A nanobody against an SCP2 domain-containing protein from Actinomycetota

The target, an SCP2 domain-containing protein, had this sequence: MNDTRTIQFRVVMAKNDERVDGPDDADTVATIAKADAAMDPTVAFMRGKLKITGPTGPLFDALSSGRAAEVIARLLAG

The starting binder, a 114-residue nanobody, had this one: QVQLVESGGGLVQAGGSLRLSCAASGSISSSDGTGWYRQAPGKQRELVAAINSDGQLYYADSVKGRFTLSRDNAKNTVYLQMNSLKPEDTAVYYCNVVSGGNYWGQGTQVTVSS

The two are predicted to dock like this:
Amino acid sequence: MNDTRTIQFRVVMAKNDERVDGPDDADTVATIAKADAAMDPTVAFMRGKLKITGPTGPLFDALSSGRAAEVIARLLAG
Amino acid sequence: QVQLVESGGGLVQAGGSLRLSCAASGSISSSDGTGWYRQAPGKQRELVAAINSDGQLYYADSVKGRFTLSRDNAKNTVYLQMNSLKPEDTAVYYCNVVSGGNYWGQGTQVTVSS
Repeated sequence: MNDTRTIQFRVVMAKNDERVDGPDDADTVATIAKADAAMDPTVAFMRGKLKITGPTGPLFDALSSGRAAEVIARLLAG
Repeated sequence: QVQLVESGGGLVQAGGSLRLSCAASGSISSSDGTGWYRQAPGKQRELVAAINSDGQLYYADSVKGRFTLSRDNAKNTVYLQMNSLKPEDTAVYYCNVVSGGNYWGQGTQVTVSS
């Protein structure tokens, strides 16, 4: 049974240029600037560079599975 | 260069409590990320609890409601209060501080007996 909580990732490439993955009504929204997006996402979180709203659990589920790193890398490349 | 020393581990019966301390040789500020990891024999090191520079807390599902992370910046010390301990909490516990660098302690053993 998956956690019913959802997460959206955003990479801010420039003013008015954000790349987004996940539902707009997600329980957790995690946002990182382009300049920080190549950093290990767990380290980015600890340094306050991966900004989140909502519960931290969905973020750390995505970090532990490797999905957060994959999504952020895809958005950065994208 | 920050050095971290964990203490407060030991042998405790199931249902008991321990408080782990992590003393830093340098200043810890409210903008530093801090956390605790643990590693049981034959298993990967796992994140147990963390607080980031924005003050956001994370606890692993297996410890929620039982463990509390706190810090005392005046003493450059991070704590992990562990209540209602279970045998599966048996592990070496490591303190982690993320500031300019990423620093780890040497670990303190926690053993929870039935």

The site was mostly helical, with an apolar patch at target F45, M46 and F60 and polar groups from R47 and T56 nearby. The binder's CDR2 lay against F45, M46, T56 and F60, its framework residue L47 also reached F60, and its CDR3 met M46 and R47. Numbering runs sequentially along each chain and follows no antibody scheme. Nothing was measured experimentally, and all structures and binding effects here are computed predictions.

The first step was N96H in CDR3, where the asparagine only grazed target M46. In predicted binding, the variant underperformed the starting design. It could not be placed on the target with confidence, so there were no reliable contacts to explain the loss. The larger ring may have been hard to accommodate.

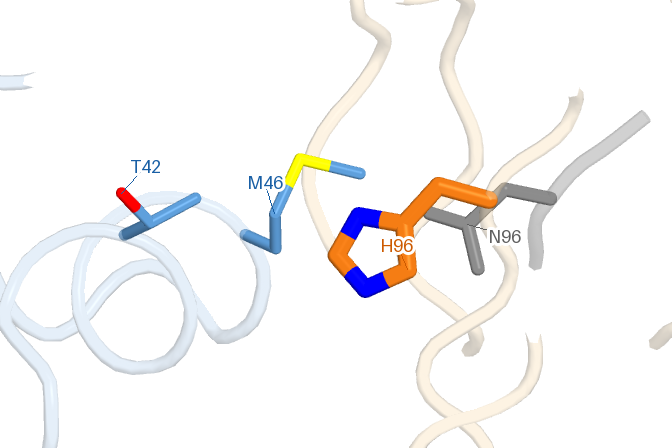
N96H beside target T42 and M46, with the old side chain in gray, the new one in orange and target residues in blue. Dashes in these pictures mark polar contacts in a single prediction; a bond that most other predictions lack is treated as absent in the text.

Next came D54Y in CDR2, replacing an aspartate that formed a salt bridge with target K51. The computed call was worse. The tyrosine hydrogen-bonded to K51 and rested against target G48, while binder N52 and S53 lost their hydrogen bonds to the backbone of target F45 and G48, respectively. The added packing probably did not repay the lost polar interactions.

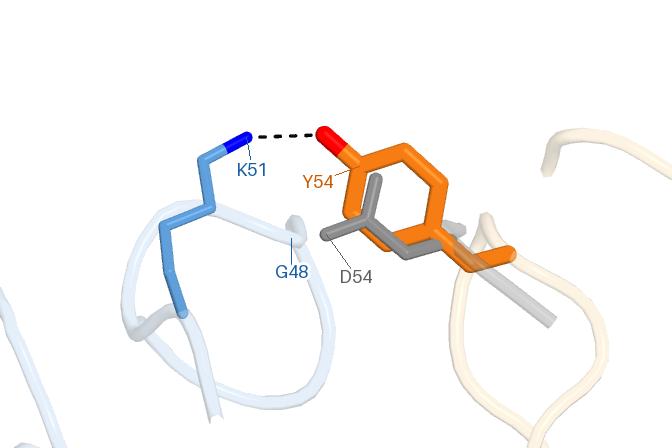
D54Y with target G48 and K51.

G33H put a ring on a CDR1 glycine that had made marginal contact with target M46. This replacement was predicted to disfavor binding strongly. No dependable bound arrangement emerged. A plausible reading is that the space between CDR1 and the target was too tight for so large a side chain.

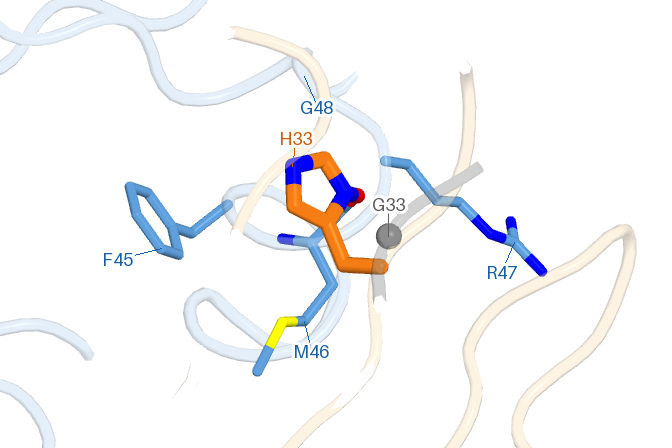
G33H with target F45, M46, R47 and G48.

L57S changed a CDR2 residue whose backbone hydrogen-bonded to target T56. Predicted affinity stayed about the same, and the replacement was not kept. The serine made no steady contact, and the binder shifted, gaining framework contacts with target T42 and F45 while losing the K51 salt bridge and some CDR2 packing against F45. These changes may have roughly cancelled.

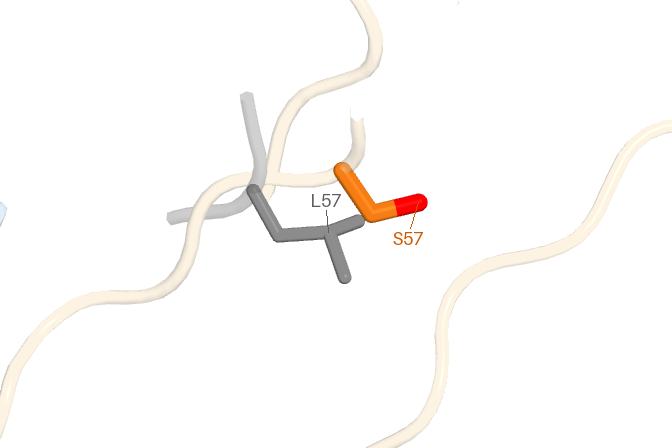
L57S, with no target residue near enough to be drawn.

T34A trimmed a CDR1 threonine that lay at the edge of contact with target M46. Relative to the current lead, still the starting design, it seemed to disfavor complex formation in the model. The alanine was just as peripheral, but binder Q56 and L57 lost their hydrogen bonds to the target, although binder D61 gained a salt bridge with target R5. The threonine may have helped position CDR2 indirectly.

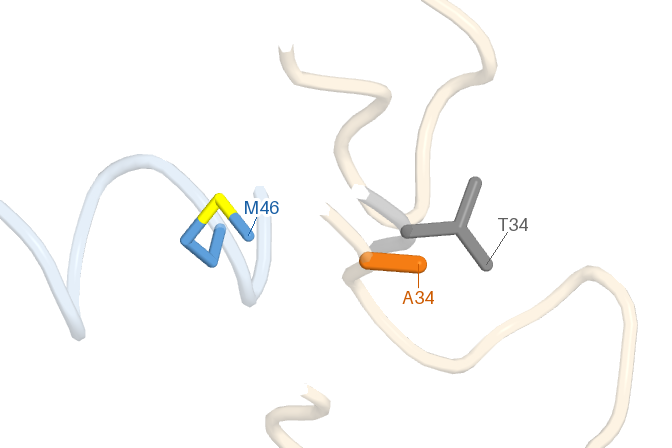
T34A with target M46.

G33S returned to the glycine that skimmed target M46. Predicted affinity was retained at about the same level, and the lead did not change. The serine sat against M46 and hydrogen-bonded to its backbone, but binder N52 and Q56 came away from target F45. A small side chain apparently fitted here, with its gains offset elsewhere.

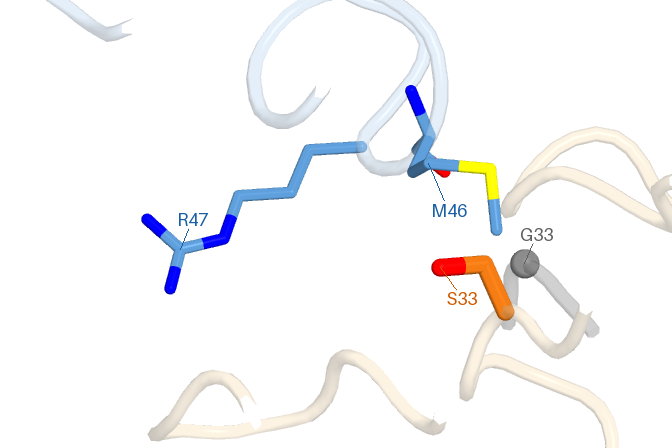
G33S with target M46 and R47.

G101D introduced an acid at a CDR3 glycine in faint contact with target R47. The variant's modelled binding fell short of the current lead's. Despite the prospect of a charge pair, no trustworthy complex was obtained. Glycine permits backbone angles that are costly for other residues, and the loop may have depended on that.

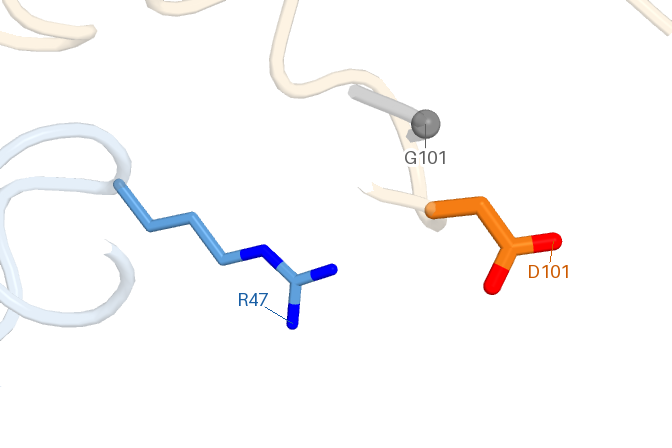
G101D with target R47.

G33R placed a long, positively charged side chain on the CDR1 glycine bordering target M46. The prediction came out far worse. The binder had no well-defined position on the target. With serine tolerated and both histidine and arginine heavily penalized, size was the likeliest common cause.

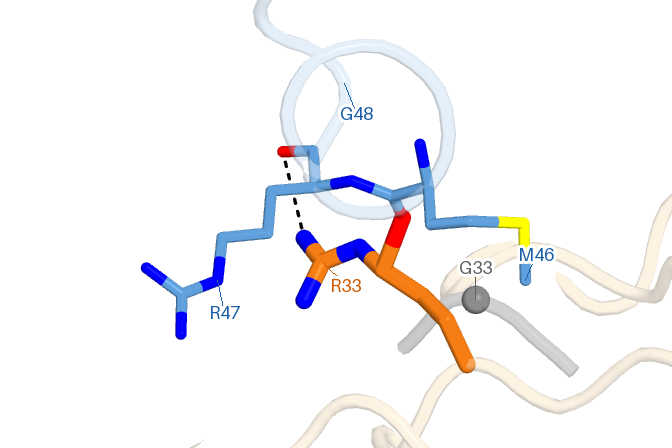
G33R with target M46, R47 and G48.

G101T gave the CDR3 glycine near target R47 a neutral, branched side chain. The replacement was computed to disfavor binding. Again the bound arrangement was uncertain. Since threonine carries no charge, the result suggested that the trouble with aspartate had been at least partly the loss of glycine.

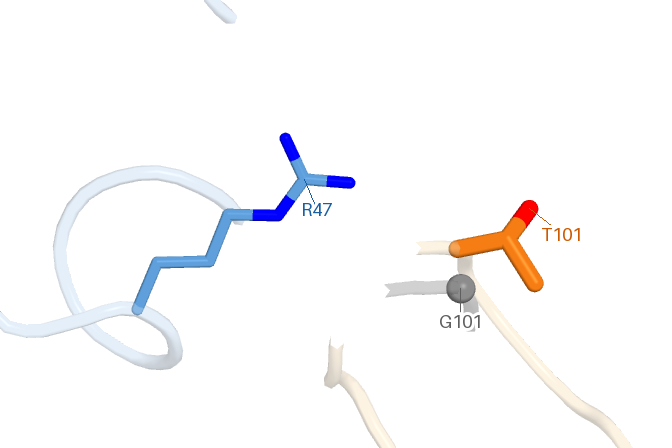
G101T with target R47.

Y58H replaced a CDR2 tyrosine that lay against target T56 and F60. Predicted affinity went up, and this variant became the current lead. The histidine kept that packing and added a hydrogen bond to T56, while the backbone of binder L57 gave up its own bond to that threonine. Binder S53 also settled against target R47. The smaller ring probably suited this boundary between polar and apolar surface, offering a flat face to F60 and a nitrogen within reach of T56.

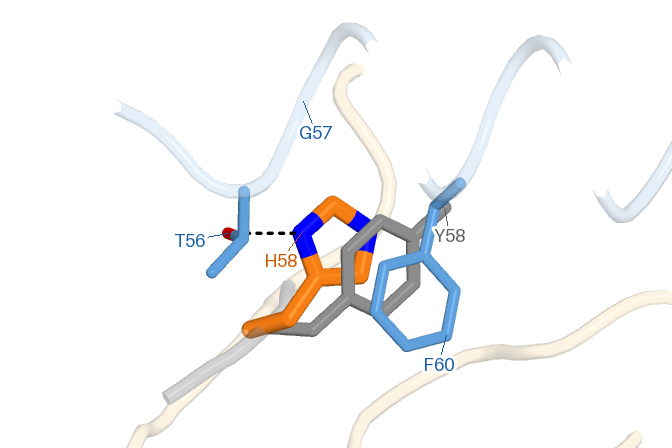
Y58H with target T56, G57 and F60.

On that background, S53E altered a CDR2 serine that hydrogen-bonded to the backbone of target M46, R47 and G48 and leaned on R47. Relative to the current lead, it seemed to leave modelled complex formation unaffected, and serine stayed. Glutamate kept the main-chain bond to M46 and the packing against R47, but lost the other hydrogen bonds and formed no salt bridge. The contacts that survived may have been the ones that mattered most.

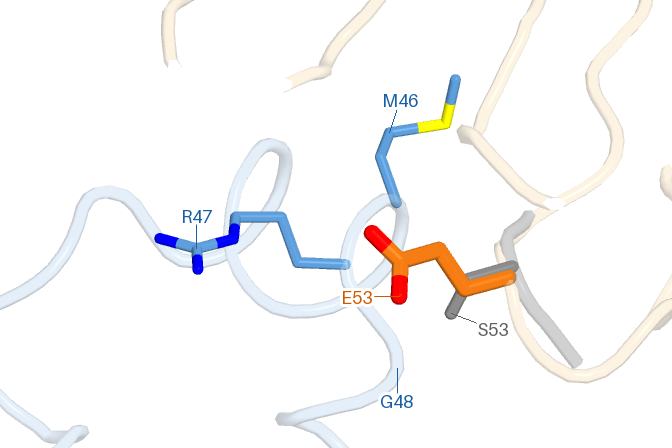
S53E with target M46, R47 and G48.

N52I replaced a CDR2 asparagine that covered target F45 and M46 and hydrogen-bonded to the F45 backbone. Predicted affinity improved over the current lead, and N52I was carried forward with Y58H. The isoleucine covered the same residues without the hydrogen bond. Binder L47 and H58 now reached F45, and binder Y37 met target T42, while the K51 salt bridge and the bond from binder S53 to target G48 were among the losses. An apolar side chain was probably the better match for phenylalanine and methionine, since burying it does not require stripping water from an amide.

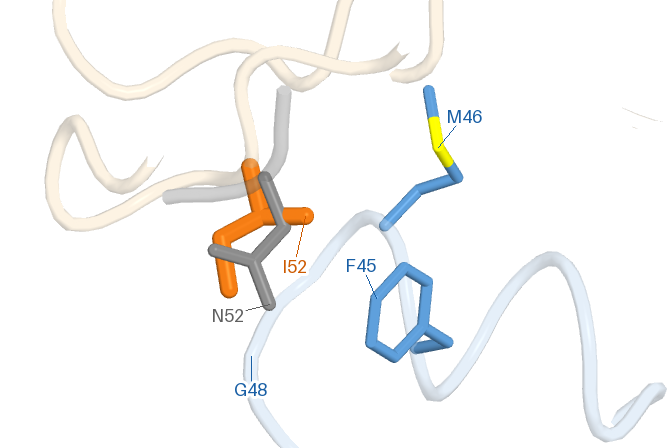
N52I with target F45, M46 and G48.

H58V removed the binder's histidine ring, which by then touched target F45, I52, T56 and F60 and hydrogen-bonded to T56. The variant underperformed the current lead in predicted binding. Valine held on to F45 and F60 but lost target T56 and I52. It was presumably too short to span the site, and it had no polar group to offer the threonine.

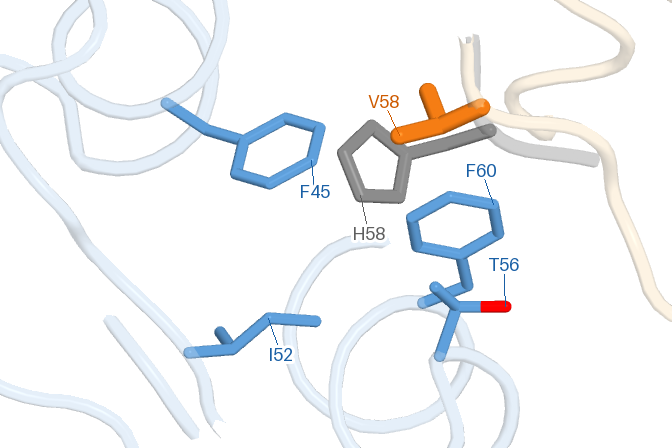
H58V with target F45, I52, T56 and F60.

A50L enlarged a CDR2 alanine whose only partner was target M46. The replacement was predicted to favor binding and joined the other two in the current lead. The leucine reached F45 and F60 as well as M46. Binder L47 exchanged target F45 for T42 and L63 and gained a backbone hydrogen bond to target S64, while binder Y37 left T42. Leucine most likely filled space over the apolar patch that alanine had left open.

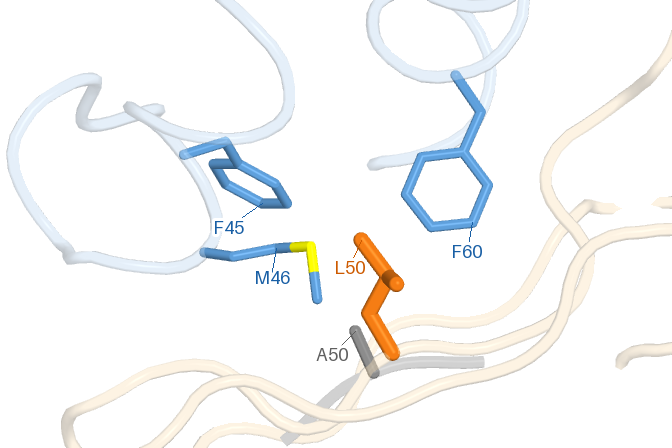
A50L with target F45, M46 and F60.

H58F put a wholly apolar ring in place of the histidine, which lay against target F45, T56 and F60 and hydrogen-bonded to T56. The computed verdict was worse. Phenylalanine preserved the packing but not the hydrogen bond. Tyrosine and valine had also lacked that bond, making it the most likely source of histidine's advantage.

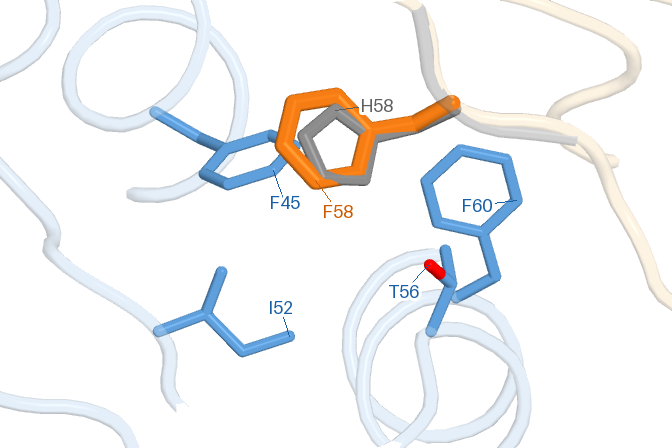
H58F with target F45, I52, T56 and F60.

N102H changed a CDR3 asparagine that just brushed target V43. Predicted affinity went down. The histidine nestled against V43 and hydrogen-bonded to target D40, and binder D32 gained a salt bridge with target R47. However, binder S53 lost its hold on R47, and binder L47 came off target T42. The new contacts may have come at the price of a poorer fit elsewhere.

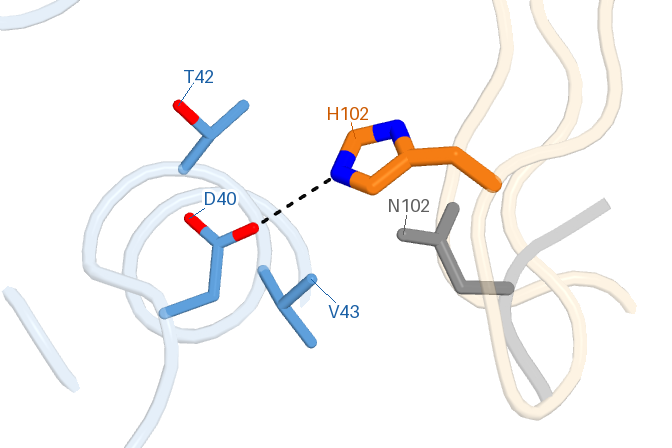
N102H with target D40, T42 and V43.

G101R brought a positive charge to the CDR3 glycine on the fringe of target R47. Relative to the current lead, it appeared in the prediction to disfavor complex formation. The arginine still scarcely met R47, so the contacts did not explain the result. Charge repulsion was possible, but acidic and neutral replacements had also lost ground, which pointed back to the glycine itself.

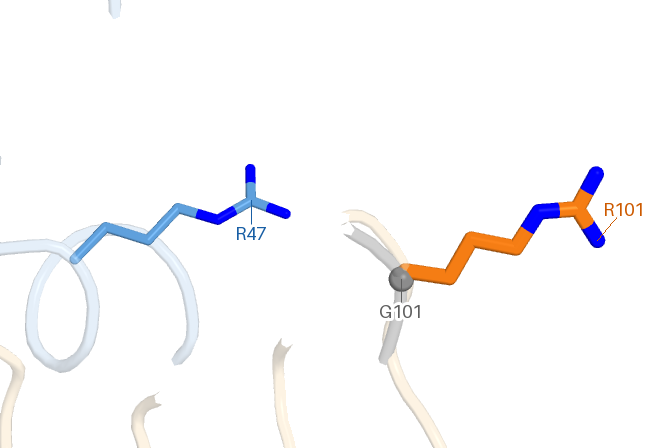
G101R with target R47.

G101L put an apolar side chain on the same glycine, still only lightly touching target R47. Predicted affinity was greatly diminished versus the current lead. The leucine made no better contact, and the backbone hydrogen bond from binder S99 to R47 disappeared. So did the bond from binder S53 to target G48, which the lead had regained. This was consistent with glycine allowing a CDR3 shape that presented its backbone to R47.

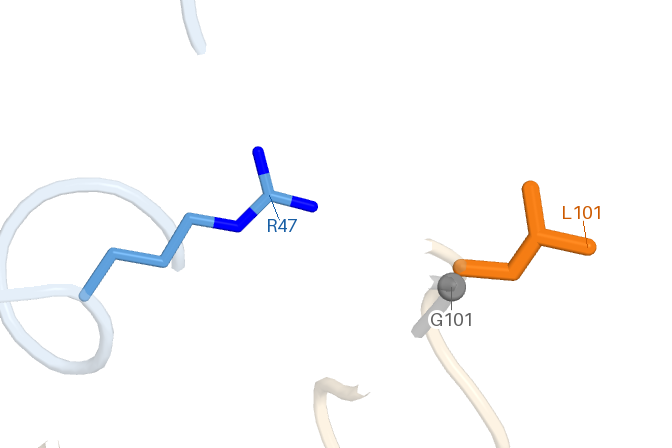
G101L with target R47.

The best design overall carried A50L, N52I and Y58H, all in CDR2. It was predicted to bind far better than the start, with a confidently modelled interface. Its sequence was: QVQLVESGGGLVQAGGSLRLSCAASGSISSSDGTGWYRQAPGKQRELVALIISDGQLHYADSVKGRFTLSRDNAKNTVYLQMNSLKPEDTAVYYCNVVSGGNYWGQGTQVTVSS

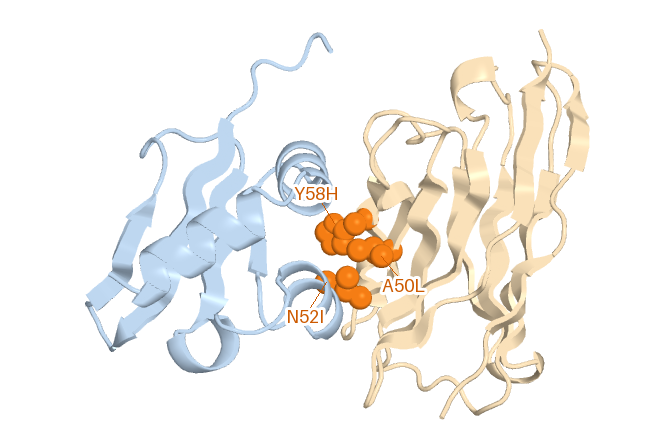
The final complex, with the target in pale blue, the binder in pale orange and the side chains changed by A50L, N52I and Y58H as orange spheres.

The predictions favored a binder that covered target F45, M46 and F60 with medium-sized aliphatic side chains, here leucine at binder position 50 and isoleucine at 52, supported by framework L47 and A60. At position 58 they favored histidine, which could both lie against the patch and hydrogen-bond to target T56. Around this core, binder S53 bonded to the target backbone from M46 to G48, although glutamate was tolerated in its place. Binder V98 rested on target V43, M46 and R47, the backbone of binder S99 and G100 held R47, and binder D61 paired with target R5. The salt bridge to target K51 was absent from the best design.

The predictions argued against bulky side chains at binder position 33, against valine or phenylalanine at 58, and against every replacement tried for G101, whether charged, polar or apolar. They also disfavored T34A, D54Y, N96H and N102H. No replacement of a residue in marginal contact brought a predicted gain. The gains all came from matching residues already on the apolar patch more closely to its shape and chemistry.